# Mutating a nanobody against a Spirochaetaceae glutaredoxin family protein

The surface this nanobody covers spans a stretch near the target's N-terminus, the adjoining strands and loops, and one face of a helix, mixing hydrophobic side chains with arginines and asparagines. The target is a glutaredoxin family protein from a Spirochaetaceae bacterium. No experiment stands behind the structures or binding outcomes here; all are predictions.

Target sequence: MPHQPESQDSLRYTDVNGSNNSNNVTVFALQRCGPCRDAKAFLDAHDVAYRYITVDWQLPDTRHAIKQRLEQAHGTRPIYPAIEVNGTLHFGFDAEQWTRLLDLGNGP

Starting nanobody: QVQLVESGGGLVQPRGSLRLSCAASGFTGTIFIMSWYRQAPGKEREMVSTILDDGSIINYSDSVKGRFTISRDNAKNTVYLHMNSLKPEDTAVYYCNANYGRYDPWGQGTQVTVSS

Folding the sequences together gives this model.
Amino acid sequence: MPHQPESQDSLRYTDVNGSNNSNNVTVFALQRCGPCRDAKAFLDAHDVAYRYITVDWQLPDTRHAIKQRLEQAHGTRPIYPAIEVNGTLHFGFDAEQWTRLLDLGNGP
Amino acid sequence: QVQLVESGGGLVQPRGSLRLSCAASGFTGTIFIMSWYRQAPGKEREMVSTILDDGSIINYSDSVKGRFTISRDNAKNTVYLHMNSLKPEDTAVYYCNANYGRYDPWGQGTQVTVSS
């Protein structure tokens, strides 16, 4: 299993560096999740800076709180991956949507 | 520029009580995780307690269990540490910490001194 950085006792995550770092980006994912792998590949290909949180890897209370937070934002059971951009959550990976959210098309 | 500001520290007698506050500002949305840490002179910073945005408490260090309670008021964006049965060993600078997206800001700390 990949080594997880020690940053806070209550939350396990991996920080990925990238030159596209103007947005505050967090991805909530599952260990066994094809769309999550696609989303990670997309972010890496666009050199996005982000925090990656594998919900399966969290201690039970942290895992519960993440799921509750995502469920409240989605209005129903979450669709993974979820991406949080500057404090706003979006559900499911969609390359066109994520390009717009992260301003990766270099706009006009 | 998220800011965390601790308050409520001071000098207290053994078996006394204090309430620490940590007010957060400069963010959008909800701060997912807030924590208290402490650092005694000559020691490394250690976790004291952690609370999630839904109010769930995920940890207390063994040294404070039964004596300290963490709580949170999301309407005020403030986390509290209620300290009871204080001991000289609790003397430290208490720091507030948050997880907010990719940022893990720290406050400047508030001194708690329990007389021996």

Numbering is sequential along each chain, with no antibody scheme. At the start, the binder's CDR1 meets target Leu11, Ile66, Arg69 and Asn86, its CDR2 lies by target Ala65 and Arg69, and its CDR3 reaches target Leu11, Asn24 and Arg51. Each variant is made from, and compared with, the best design so far. Mutated residues are always the binder's.

Variant 1. Aspartate goes in place of Asn99, which packs against target Leu11, and leucine in place of Arg102, which lies along target Ala49, Tyr50 and Arg51 and hydrogen-bonds around target Asn24. For this variant, binding probably deteriorates sharply. No reliable pose emerges. A charge beside a leucine and the loss of arginine's hydrogen bonds are both plausible causes.

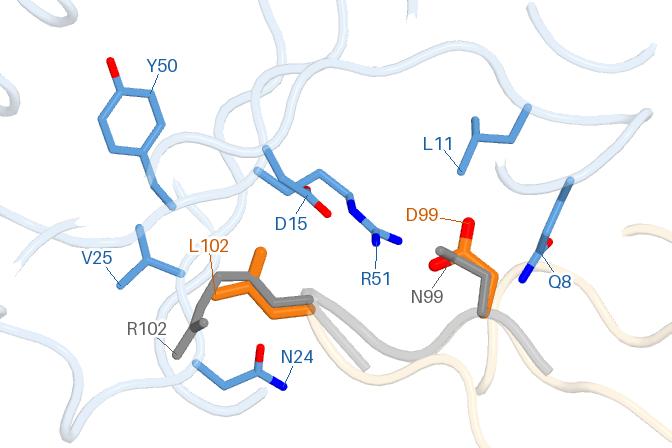
Leucine for Arg102 and aspartate for Asn99, overlaid on the earlier pose near target Leu11, Asn24 and Arg51, with old side chains gray, new ones orange and target residues blue. Each close-up shows one of several predicted models, with close polar atoms joined by dashes; only those that persist from model to model count as bonds in the text.

Variant 2. Arginine goes in place of Ile58, a CDR2 residue that grazes target Asp61 and Thr62. If this mutation were made, binding would probably be badly compromised. The model cannot place the binder with confidence. Despite the nearby aspartate, a long, charged side chain may fit poorly against this helix.

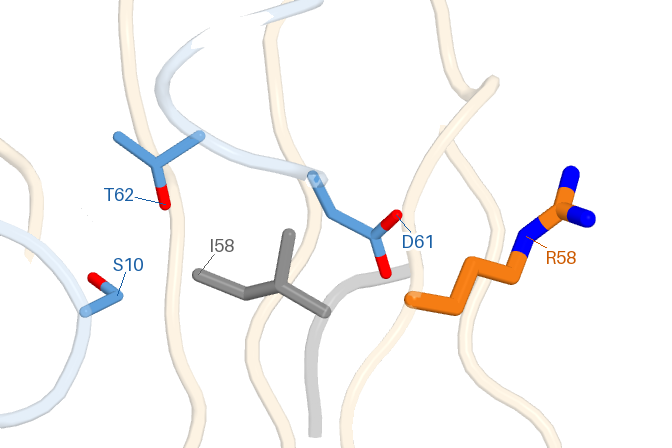
Arginine for Ile58, overlaid on the earlier pose by target Asp61 and Thr62.

Variant 3. Asparagine goes in place of Arg102, which hydrogen-bonds to the backbone of target Asn21 and Asn23 and rests on target Tyr50. With this mutation, the binder likely ranks far below the best design so far. There is no trustworthy pose. In this starting arrangement, CDR3 may depend on the arginine's reach, which asparagine lacks.

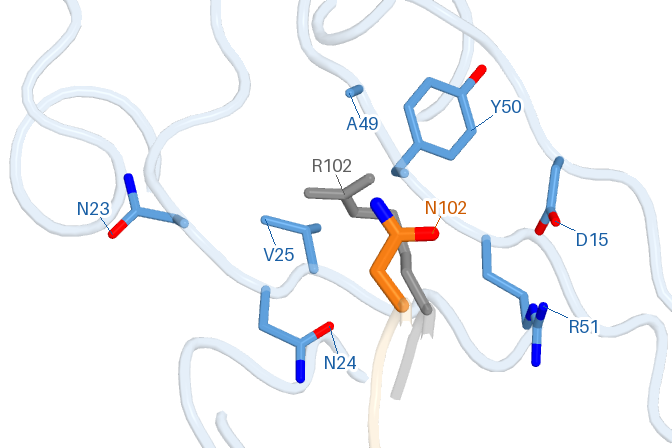
Asparagine for Arg102, overlaid on the earlier pose by target Asn23, Asn24 and Tyr50.

Variant 4. Isoleucine goes in place of Thr28, which hydrogen-bonds to the backbone of target Asn86, and serine in place of Asp104, which bonds to target Tyr13 and forms a salt bridge with target Arg51. Binding probably persists about unchanged, and neither mutation is kept. In a shifted pose, Ile28 only brushes the target and binder Phe32 leaves target Ile66, but Ser104 and the backbone of binder Arg102 hydrogen-bond to target Arg51. Gains and losses may cancel.

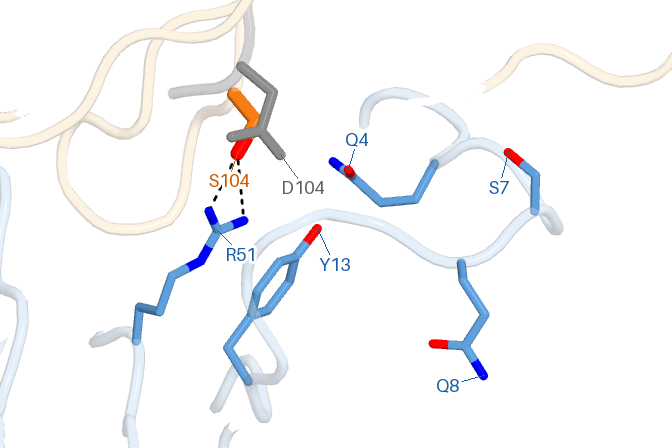
Serine for Asp104, near target Tyr13 and Arg51.

Variant 5. Phenylalanine goes in place of Gly29, which just reaches target Gly87, and proline in place of Phe32, which packs against target Leu11, Ile66 and Arg69. If both were made, binding would probably suffer greatly. No dependable pose is found. Proline removes a large hydrophobic contact and constrains the backbone, though bulk at position 29 could also distort CDR1.

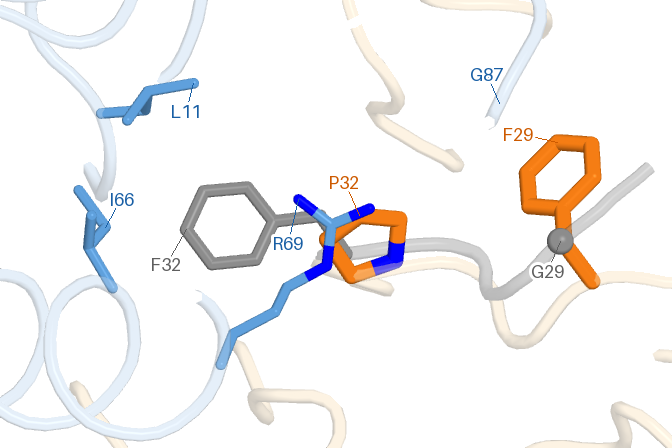
Proline for Phe32 and phenylalanine for Gly29, overlaid on the earlier pose by target Leu11, Ile66, Arg69 and Gly87.

Variant 6. Arginine goes in place of Leu52, which sits on target Ala65, and serine in place of Tyr103, which packs against target Asn24. With this pair, the binder likely ranks far below the best design so far. Its position becomes uncertain. An alanine offers nothing to satisfy arginine's charge, although the serine's share is unknown.

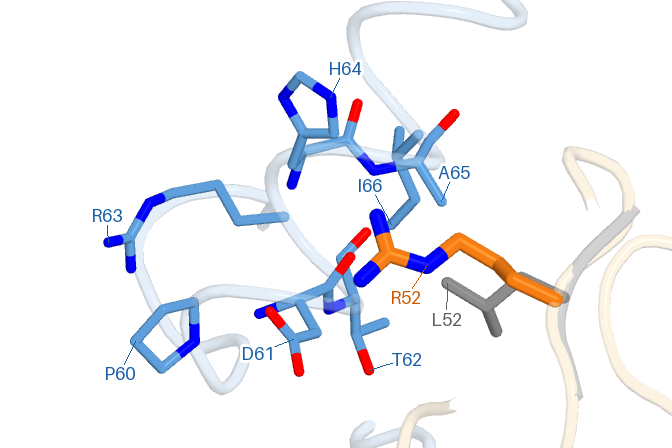
Arginine for Leu52, overlaid on the earlier pose by target Thr62, Ala65 and Ile66.

Variant 7. Asparagine goes in place of Leu52 and histidine in place of Tyr103, altering the same contacts with target Ala65 and Asn24. For this variant, binding probably deteriorates severely. Again the model settles on no pose. A polar amide may cover the alanine's methyl group less well than leucine does, but the two mutations cannot be separated.

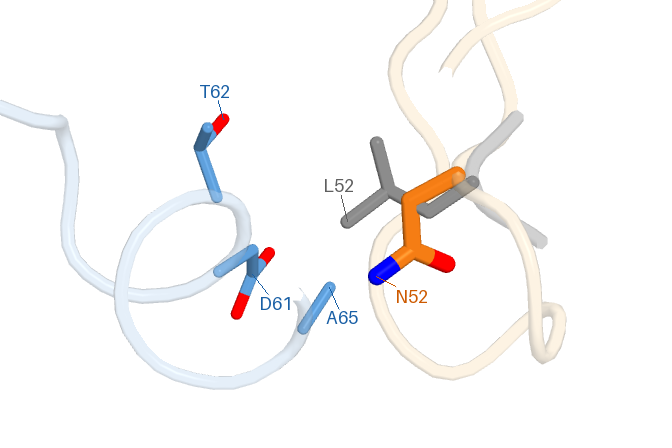
Asparagine for Leu52, overlaid on the earlier pose by target Thr62 and Ala65.

Variant 8. Leucine goes in place of Asp53, the salt-bridge partner of target Arg69. If this were done, binding would probably be little affected, so the aspartate stays. The pose shifts, Leu53 packs against target Arg69, and binder Phe32 picks up target Ala65. Arginine has a hydrocarbon stem as well as a charged tip, so packing may stand in for the ion pair.

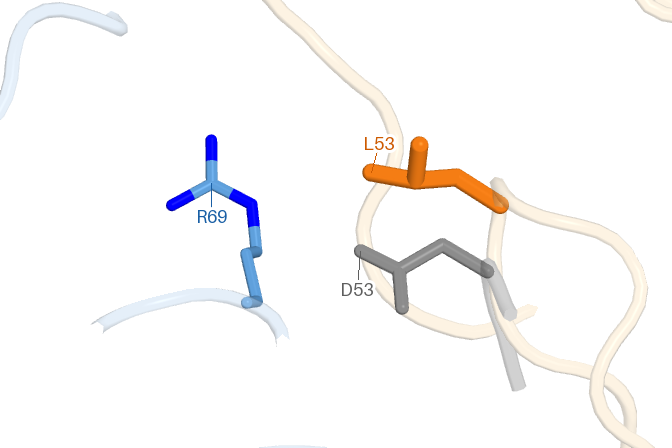
Leucine for Asp53, beside target Arg69.

Variant 9. Leucine goes in place of Asn99, on target Leu11, and serine in place of Asp104, the partner of target Tyr13 and Arg51. With these mutations, the binder likely ranks above the best design so far, and both are carried forward. Leu99 packs against target Leu11, and Ser104 hydrogen-bonds to target Tyr13 and Arg51. Binder Ile58 gains target Thr62, and the backbone of binder Arg102 bonds to target Arg51. Leucine against leucine is an appealing explanation, since variant 4 has the serine without a gain, but neither mutation is tested alone.

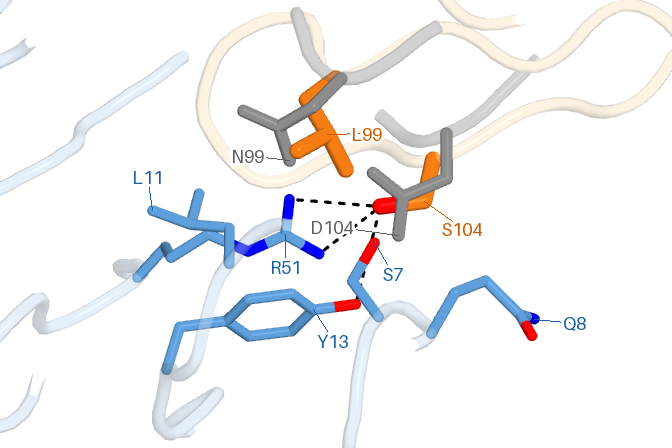
Leucine for Asn99 and serine for Asp104, near target Leu11, Tyr13 and Arg51.

Variant 10. Phenylalanine goes in place of Leu52, on target Ala65, and lysine in place of Tyr100, whose backbone hydrogen-bonds to target Asn24. For this variant, binding probably deteriorates steeply. No credible pose results. The ring may be too large against the helix, or lysine may be a poor substitute for tyrosine in CDR3.

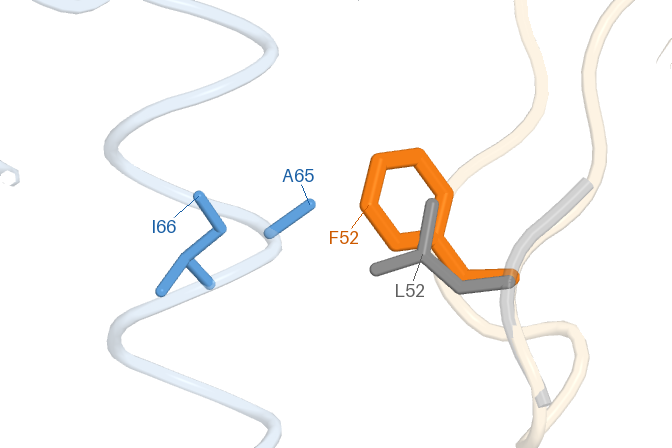
Phenylalanine for Leu52, overlaid on the earlier pose by target Ala65 and Ile66.

Variant 11. Glutamate goes in place of Asp53, which both packs and pairs with target Arg69. If this mutation were made, binding would probably stay much the same, and it is not adopted. Glu53 keeps the salt bridge, while binder Arg102 adds a bond to the backbone of target Asn23. The flexible target arginine seems to accept either acid.

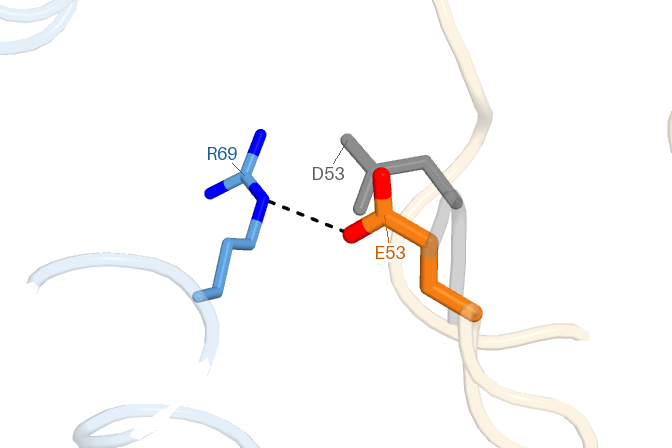
Glutamate for Asp53, beside target Arg69.

Variant 12. Isoleucine goes in place of Leu99, on target Leu11, and alanine in place of Ser104, which bonds to target Tyr13 and Arg51. With this pair, the binder likely falls far below the best design so far. The pose is unreliable. Alanine has no hydroxyl for those bonds, and isoleucine branches closer to the backbone than leucine; either could matter.

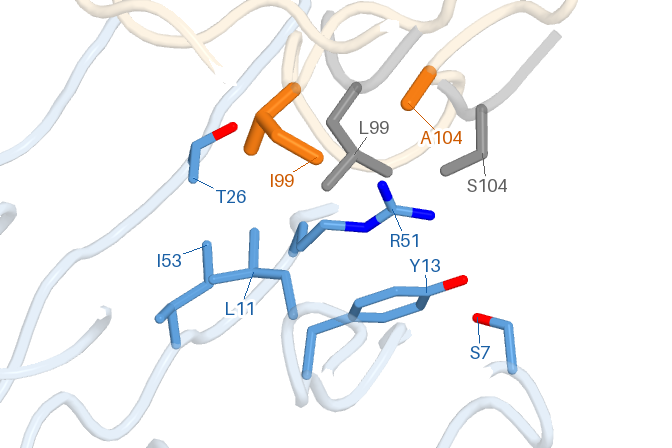
Isoleucine for Leu99 and alanine for Ser104, near target Leu11, Tyr13 and Arg51.

Variant 13. Glutamate goes in place of Asp53, by target Arg69, and asparagine in place of Gly101, whose backbone bonds to target Arg51. For this variant, binding probably deteriorates greatly. The model finds no convincing placement. Since glutamate alone is tolerated in variant 11, suspicion falls on Asn101: the loop may need glycine's flexibility or lack room for a side chain.

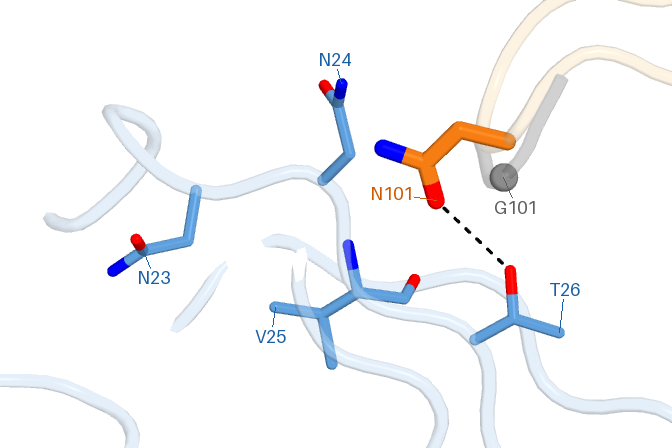
Asparagine for Gly101, near target Asn24, Val25 and Thr26.

Variant 14. Threonine goes in place of Ser56, which has no lasting target contact, and glycine in place of Tyr103, which packs against target Asn24. If both were made, binding would probably be improved, and both are kept. Neither new residue touches the target steadily, but the pose shifts. Binder Phe32 gains target Leu70 and Leu89, and binder Ile33 gains target Ile66, while the backbone bonds of binder Tyr100 and Gly101 to target Asn24 and Arg51 go, as does packing by binder Asp53. Removing the ring may let CDR1 settle deeper, though the threonine could contribute.

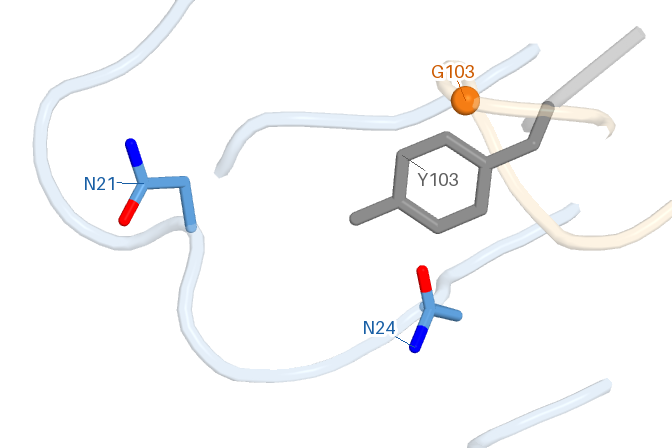
Glycine for Tyr103, near target Asn21 and Asn24.

Variant 15. Glycine goes in place of Ser35, which grazes target Ser10, and serine in place of Gly101, whose backbone now bonds to target Thr26. With these mutations, the binder likely ranks far below the best design so far. It adopts a different pose, in which neither residue holds a contact. This fits a need for glycine at position 101, though Gly35 might also loosen the nanobody's fold.

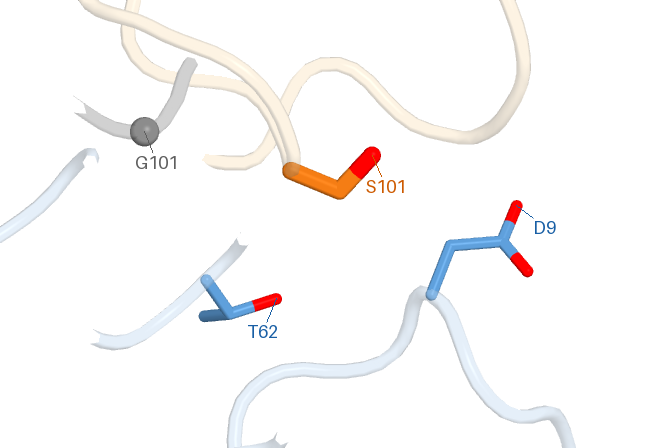
Serine for Gly101, with the old binder overlaid on the new pose near target Asp9 and Thr62.

Variant 16. Threonine goes in place of Arg102, which now packs against target Asp15, Asn17, Ala49 and Tyr50 and hydrogen-bonds to target Val16 and Asn17. Binding probably persists at about the same level, and arginine is retained. Thr102 still packs against target Asp15 and Tyr50, without the hydrogen bonds. Compared with variant 3, a short side chain may be tolerable because other contacts now hold the pose, or because threonine packs better than asparagine.

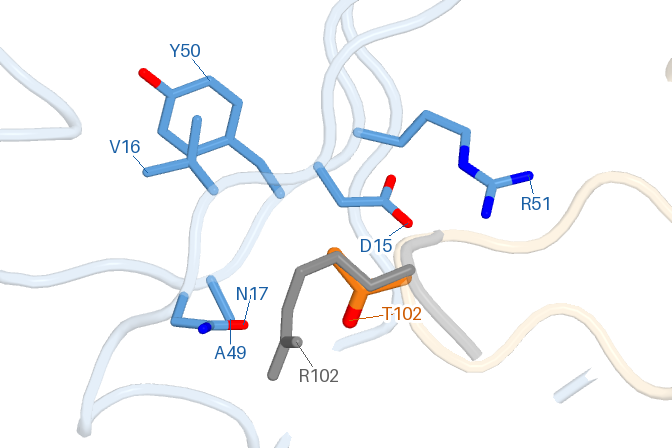
Threonine for Arg102, near target Asp15, Asn17 and Tyr50.

Variant 17. Phenylalanine goes in place of Thr30, which lightly touches target Glu84 and Gly87. If this mutation were made, binding would probably be seriously compromised. Phe30 packs against target Arg69, but the pose shifts: binder Phe32 loses target Leu70 and Leu89, and binder Ile33 loses target Ile66. The new ring appears to pry CDR1 away from more valuable hydrophobic contacts.

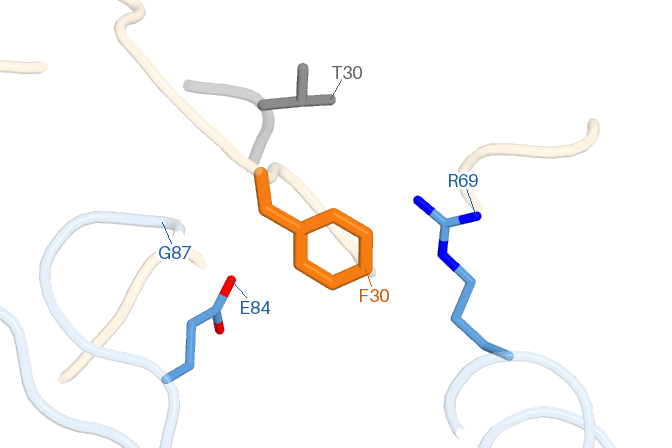
Phenylalanine for Thr30, near target Arg69, Glu84 and Gly87.

Variant 18. Leucine goes in place of Ile33, which packs against target Leu11 and Ile66. With this mutation, the binder likely ranks above the best design so far, and it is carried forward. Leu33 itself only skims target Leu11. However, binder Phe32 gains target Ile66, and binder Thr28 and Thr30 hydrogen-bond to the backbone of target Asn86 and Gly87, respectively. The benefit seems indirect, with the altered branching letting neighbouring residues fit more closely.

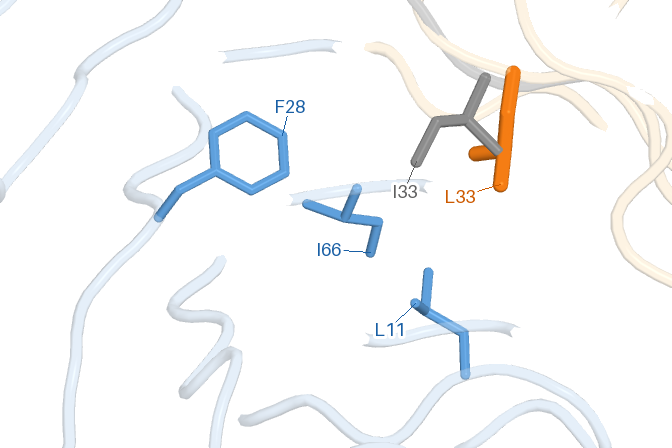
Leucine for Ile33, near target Leu11, Phe28 and Ile66.

Variant 19. Leucine goes in place of Ile58, on target Thr62 and Ala65, and glutamate in place of Arg102, which contacts target Asp15, Asn17 and Ala49 through Arg51. For this variant, binding probably deteriorates sharply. In a shifted pose, Leu58 meets target Ile66 and Glu102 bonds to target Asn21. Binder Phe32 loses target Ile66, and binder Leu99 loses target Leu11 and Phe28. Repulsion from target Asp15 may displace the glutamate, though Leu58 could share the blame.

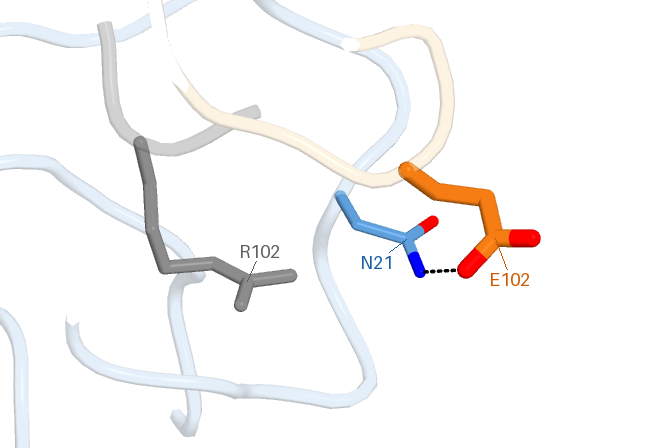
Glutamate for Arg102, with the old binder overlaid on the new pose near target Asn21.

The best design overall is variant 18, which carries Leu33, Thr56, Leu99, Gly103 and Ser104. It is predicted to bind far better than the starting nanobody, with a confidently modelled interface.

Final nanobody: QVQLVESGGGLVQPRGSLRLSCAASGFTGTIFLMSWYRQAPGKEREMVSTILDDGTIINYSDSVKGRFTISRDNAKNTVYLHMNSLKPEDTAVYYCNALYGRGSPWGQGTQVTVSS

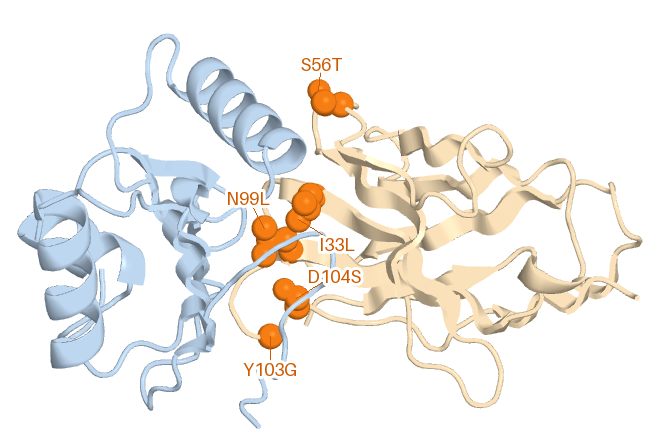
The final complex, with the target pale blue, the binder pale orange and side chains that differ from the start as orange spheres.

The predictions favor a binder built around hydrophobic packing. An aromatic Phe32 covers target Phe28, Ile66, Arg69, Leu70 and Leu89, while Leu99 meets target Leu11, Thr26, Phe28 and Ile53. Medium-sized aliphatic residues at binder positions 52 and 58 suit the helix around target Ala65. Around this core, binder Thr28, Thr30 and Tyr100 hydrogen-bond to the target's Asn86–Gly87 loop, and the backbones of binder Gly101 and Arg102 bond to target Thr26 and Arg51.

The models also favor leucine at binder position 33 and, within the pairs tested, glycine at 103 and serine at 104. Position 53 accepts either acid or leucine against target Arg69, and position 102 accepts arginine or, in the later pose, threonine. They disfavor a ring at binder position 30, arginine at 58 and asparagine at 102 in the starting design. On weaker evidence from paired mutations, avoid a side chain at 101, an acid at 99 or 102, and replacing Phe32 or Leu52.